Student: The target is the bacterial flagellar protein FlgN: MSIFKLDMSLQTVKKAYEKEVVLLEDLCLCLEQERQCLITGQIRDLWPLKDKKEQIYKEIKTQQEIIQRNLEGTEGSLGKGGPGELEPLRKKIRRLSLEIGTRNSENMRIVRDALDFIDGLIGVIASSESEAGAYGKDNQVSSHPRILYKEA

The starting minibinder is: MDEDTAKSLLEGLEEIAKELEEALQSGNEEAAEEKKELLEDLREVLAELIRYYKAFDEDNFSKDLK

Where do they meet?

Tutor: The binder's two helices lie along a mostly helical FlgN surface, where hydrophobic residues such as I43, V111, A114, F117 and I118 are bordered by charged ones such as E34, D119 and E129. All structures and outcomes here are computed predictions, untested by experiment. Substituted residues are always the binder's, and the partners they touch are the target's.

Student: What happens with L9->F and K66->E?

Tutor: L9 rests against A114, while K66 has no lasting partner. Predicted binding is unchanged. F9 also reaches I43 and E66 forms a salt bridge with R94, but the extra contacts bring no net gain, so the starting design stays.

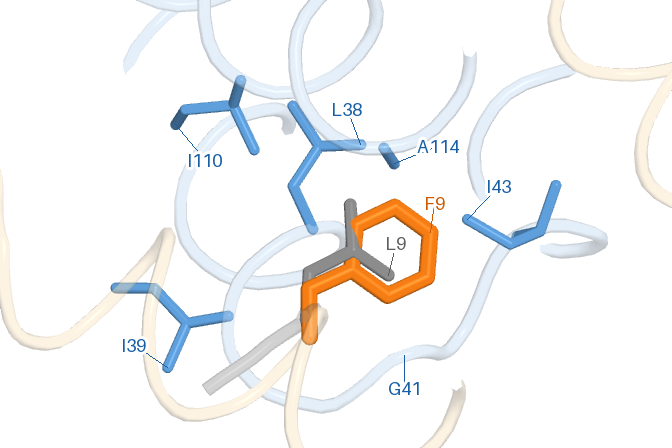
L9->F near target I43 and A114, with the old side chain gray, the new one orange and target residues blue. These views use one predicted model apiece and draw its polar contacts as dashes; a bond that most other predictions lack is treated as absent in the text.

Student: And L10->R, L39->Y and D57->N?

Tutor: L10 touches F117, L39 lies against I118 and L121, and D57 grazes N104. This candidate scores below the start. R10 keeps F117 and N57 hydrogen-bonds to N104, but Y39 trades L121 for I122, and binder K36 leaves I125. Tyrosine may fit that hydrophobic patch poorly, though any of the three could be responsible.

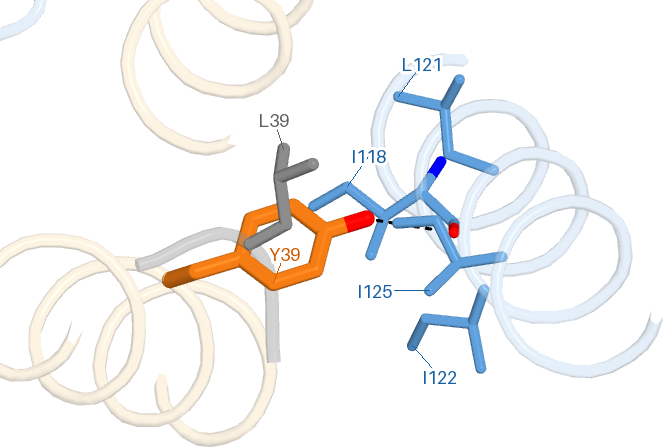
L39->Y with target I118, L121, I122 and I125.

Student: What about V45->P?

Tutor: V45, in the second helix, contacts I43 and W47. The substitution is predicted to be harmless, but is not kept. P45 only brushes W47, and binder L46 loses A114. Proline usually strains a helix, so this tolerance is surprising.

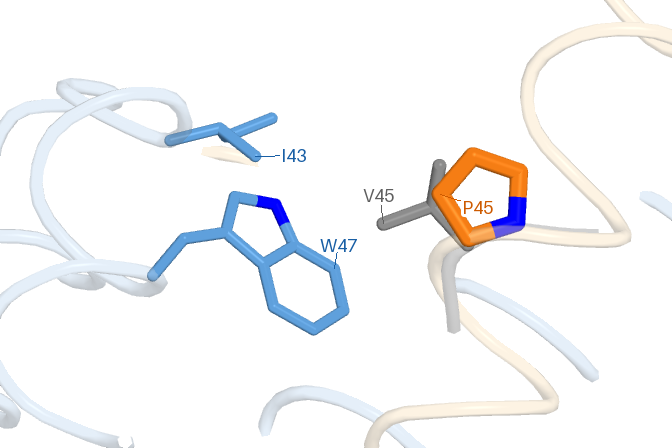
V45->P beside target I43 and W47.

Student: Suppose V45->P comes with S8->E and E48->H?

Tutor: Besides the valine's contacts, S8 skims I39 and E48 leans on W47. The candidate is predicted to bind far worse, with no reliable placement on the target. Since proline alone is tolerated, the other substitutions or the combination are probably at fault.

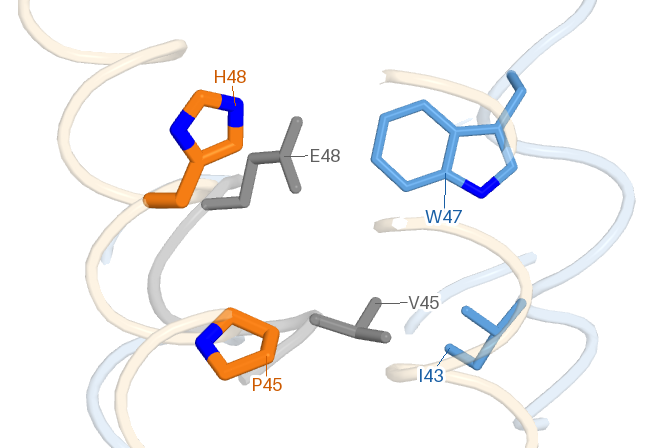
V45->P and E48->H with target I43 and W47.

Student: How do F61->K and K66->Q fare?

Tutor: F61 nestles among L24, L27, Y57, I60 and I100, and K66 is free. Predicted binding is improved, making this the best design so far. K61 has no steady partner, Q66 just reaches Q64, and binder N60 gains a hydrogen bond to the S97 backbone. The contacts hardly explain a gain after so much hydrophobic packing is lost.

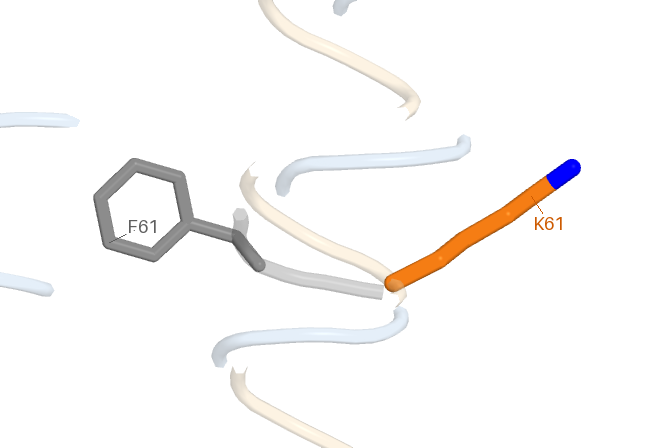
F61->K, with the old binder laid onto the new pose and no target residue close enough to draw.

Student: What do K18->L and Y53->K do?

Tutor: K18 has no regular contact. Y53 hydrogen-bonds to E34, makes a backbone hydrogen bond with N104, and packs against N107, M108 and V111. The pair scores far below the best design so far. The binder shifts, L18 remains unengaged, and the new lysine touches only N104 and M108. Losing the ring and its hydrogen bonds is the likely cause.

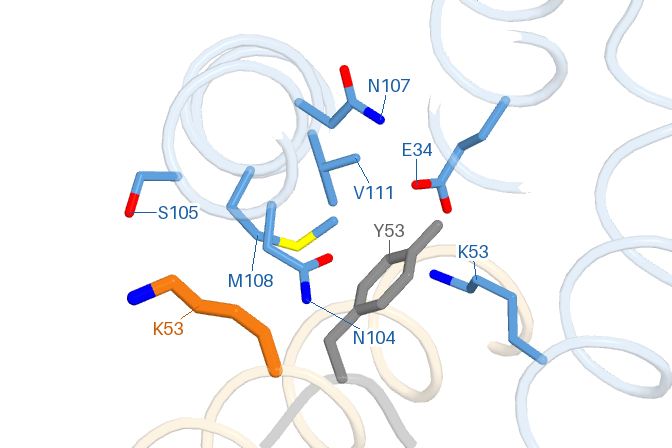
Y53->K amid target E34, N104, N107, M108 and V111.

Student: And D4->F, K7->S and L46->M?

Tutor: D4 has no stable partner, K7 grazes I39, T40 and G41, and L46 sits against V111, A114 and L115. The set is computed to be favorable and becomes the best design so far. F4 and S7 hold no steady contacts, M46 adds I43, and binder L49 gains target L46 and V111. Flexible methionine may fill this hydrophobic hollow better, but its share cannot be separated.

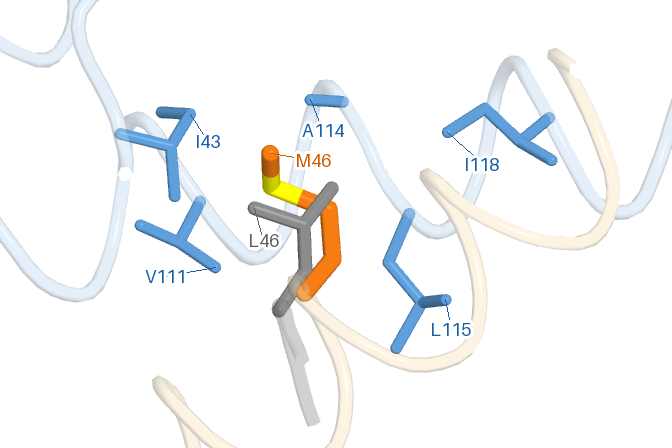
L46->M among target I43, V111, A114 and L115.

Student: What about Y53->N alone?

Tutor: That replaces the tyrosine spanning E34, N104, N107, M108 and V111. Predicted binding is reduced. N53 hydrogen-bonds to N104 and touches M108, but loses the rest as the pose shifts. A short amide apparently cannot match the ring's reach.

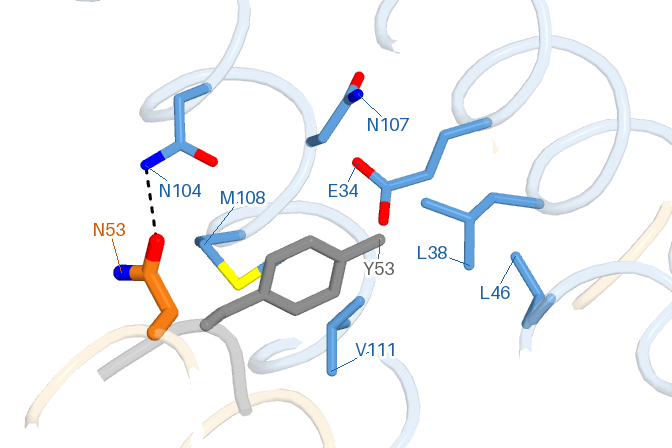
Y53->N with target E34, N104, M108 and V111.

Student: And Y53->Q with L42->Q?

Tutor: Y53 holds that same network, while L42 only skims I118. The candidate is predicted to bind far worse. Q42 still skims I118, and Q53 touches just N104 and M108, without the hydrogen bonds. That fits a need for tyrosine, although Q42 may add to the loss.

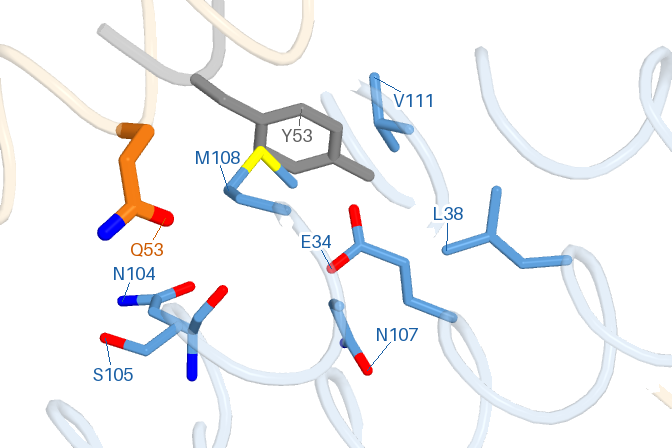
Y53->Q with target E34, N104, M108 and V111.

Student: How does M46->F compare?

Tutor: M46 contacts I43, V111, A114 and L115. It scores level with the best design so far, so methionine stays. F46 adds I118, while binder L49 loses target L46. The hollow seems to accept a ring without rewarding it.

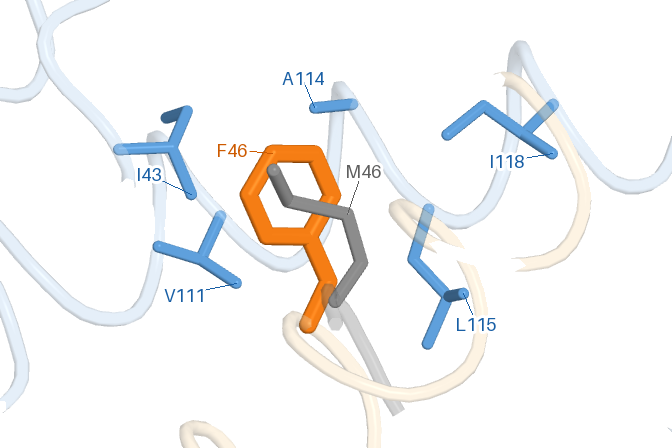
M46->F among target I43, V111, A114, L115 and I118.

Student: What about E14->K, K36->R and L39->K?

Tutor: E14 touches F117, K36 lies on I125 and forms a salt bridge with E129, and L39 contacts L121. Together they are predicted to be harmful. K14 keeps F117, and R36 keeps the bridge but loses I125. K39 lies among I118, L121, I122 and I125, plausibly a costly place for a charge, though its effect is not isolated.

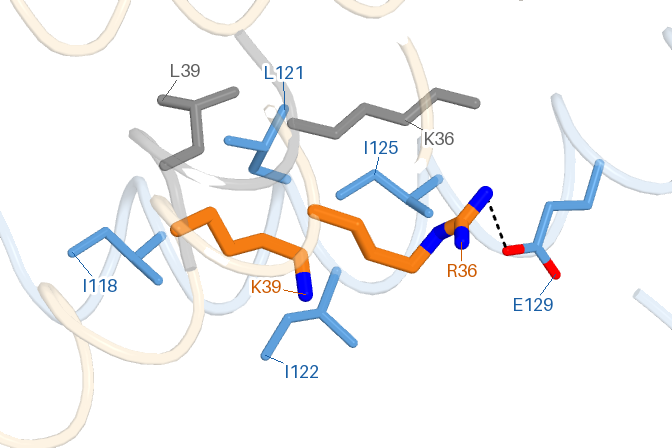
L39->K and K36->R with target I118, L121, I122, I125 and E129.

Student: And L20->M, K36->L and Y52->F?

Tutor: L20 and K36 share I125, K36 also pairs with E129, and Y52 rests on target K50 and K53. This is computed to be unfavorable. M20 keeps I125 and F52 adds E54, but L36 only brushes I122 and I125. The missing salt bridge is a reasonable suspect.

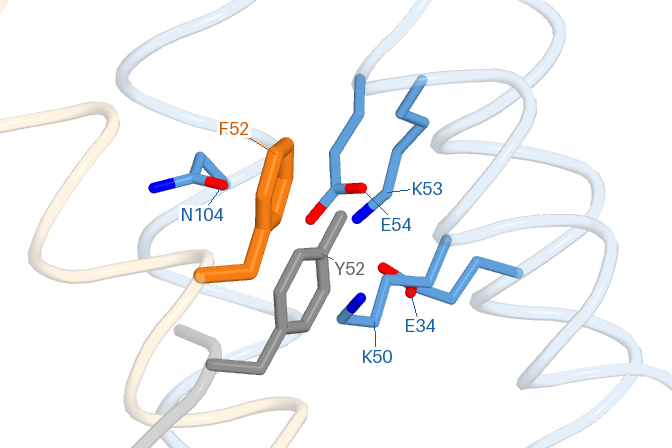
Y52->F beside target K50, K53 and E54.

Student: What does L20->V do?

Tutor: L20, in the first helix, touches I125. The candidate scores above the best design so far and replaces it. V20 keeps I125, binder L39 gains I122, and binder L9 trades A114 for a backbone hydrogen bond with I39. Binder E33 also nears the like-charged E129. Perhaps the smaller side chain lets the helices settle more comfortably.

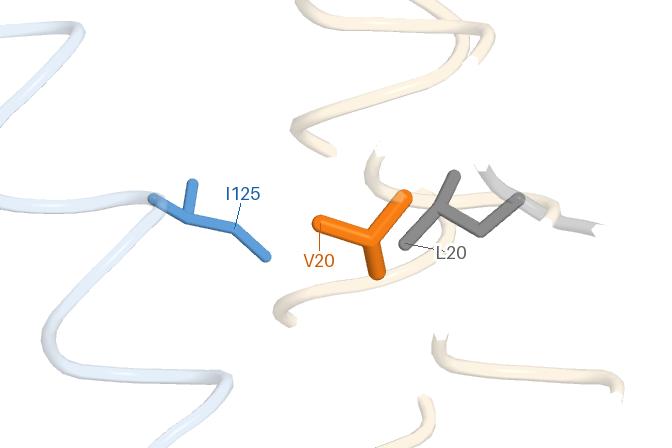
L20->V beside target I125.

Student: What about L9->I, E21->Q and D57->I?

Tutor: L9 makes that backbone bond to I39, E21 has no steady partner, and D57 grazes N104. Predicted binding is reduced. I9 bonds to the L38 backbone instead and packs against L38, I43 and A114, while Q21 and I57 change little. Binder N60 loses its bond to S97, which may contribute, but no single cause is clear.

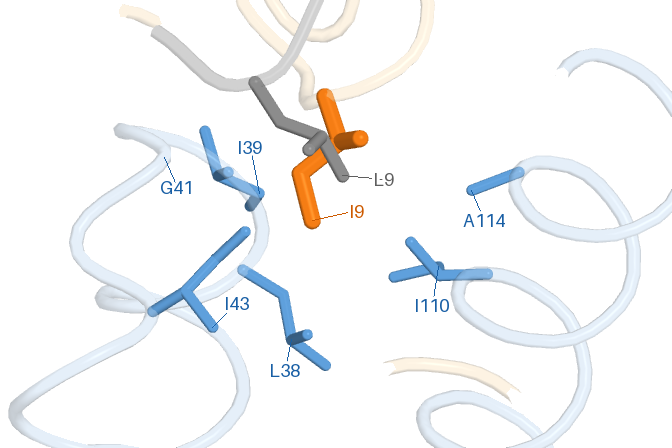
L9->I near target L38, I39, I43 and A114.

Student: And L13->H with Y53->K?

Tutor: L13 lies against A114, F117 and I118, and Y53 holds its network from E34 to V111. The pair is predicted to bind far worse. In a different pose, H13 loses A114 and the new lysine touches only V111 and R112. The lost tyrosine probably matters again, and polar histidine may compound it.

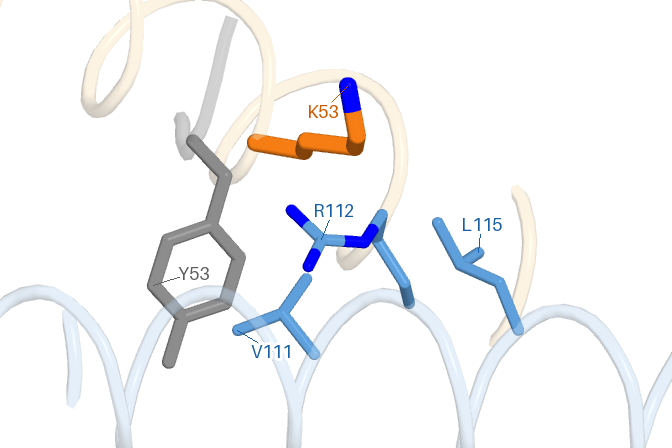
Y53->K near target V111, R112 and L115, with the old binder laid onto the new pose.

Student: How does K36->V fare?

Tutor: K36 contacts I125 and pairs with E129. The substitution is predicted to be harmful. V36 keeps I125 and reaches L148, but cannot form the salt bridge. As with leucine here, hydrophobic contact seems a poor replacement for the charge.

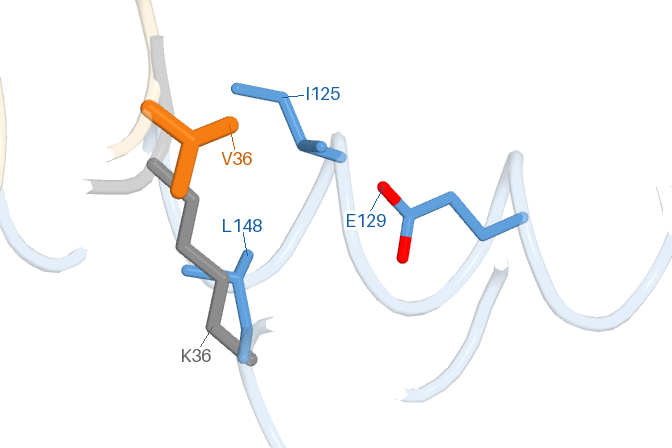
K36->V with target I125, E129 and L148.

Student: And L13->V?

Tutor: L13 spans A114, F117 and I118. The candidate scores below the best design so far. V13 loses A114, while binder A17 loses F117 and binder L39 loses L121. Valine is probably too short to fill this spot, and it is less suited to a helix.

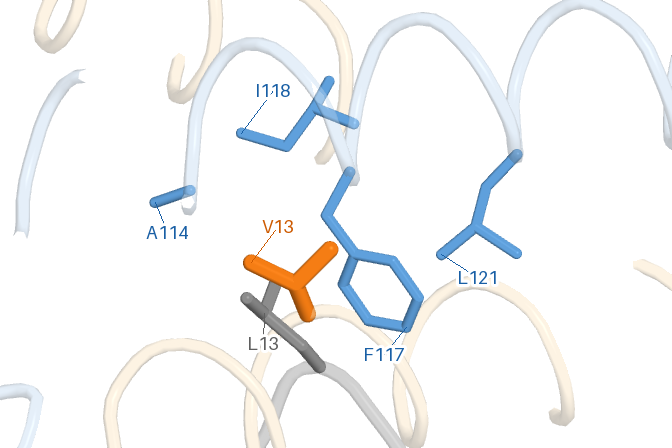
L13->V with target A114, F117, I118 and L121.

Student: Which design is best overall?

Tutor: The one carrying D4->F, K7->S, L20->V, L46->M, F61->K and K66->Q. It is predicted to bind far better than the start, with a confidently modelled interface: MDEFTASSLLEGLEEIAKEVEEALQSGNEEAAEEKKELLEDLREVMAELIRYYKAFDEDNKSKDLQ

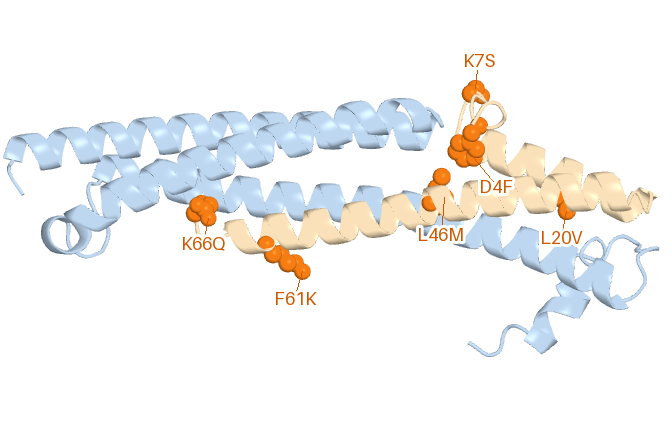
The final complex, with the target pale blue, the binder pale orange and side chains that differ from the start as orange spheres.

Student: So what does FlgN want from a binder?

Tutor: The predictions most clearly favor tyrosine at binder position 53, hydrogen-bonding to E34 and packing from N104 to V111. They also favor leucine at 13 against A114, F117 and I118, lysine at 36 to pair with E129, and the smaller valine at 20 against I125. Methionine or phenylalanine suits 46, beside V111 and L115. Leucine at 39 looks safest, though its replacements always come with other changes. Binder R43 and F56 contribute a salt bridge with D119 and broad packing around Y57, but are never varied.

The predictions argue against lysine or amides at 53, shortening 13, removing the charge at 36 and, less certainly, putting polar groups at 39. Extra contacts alone need not help, as the phenylalanines at 9 and 46 suggest.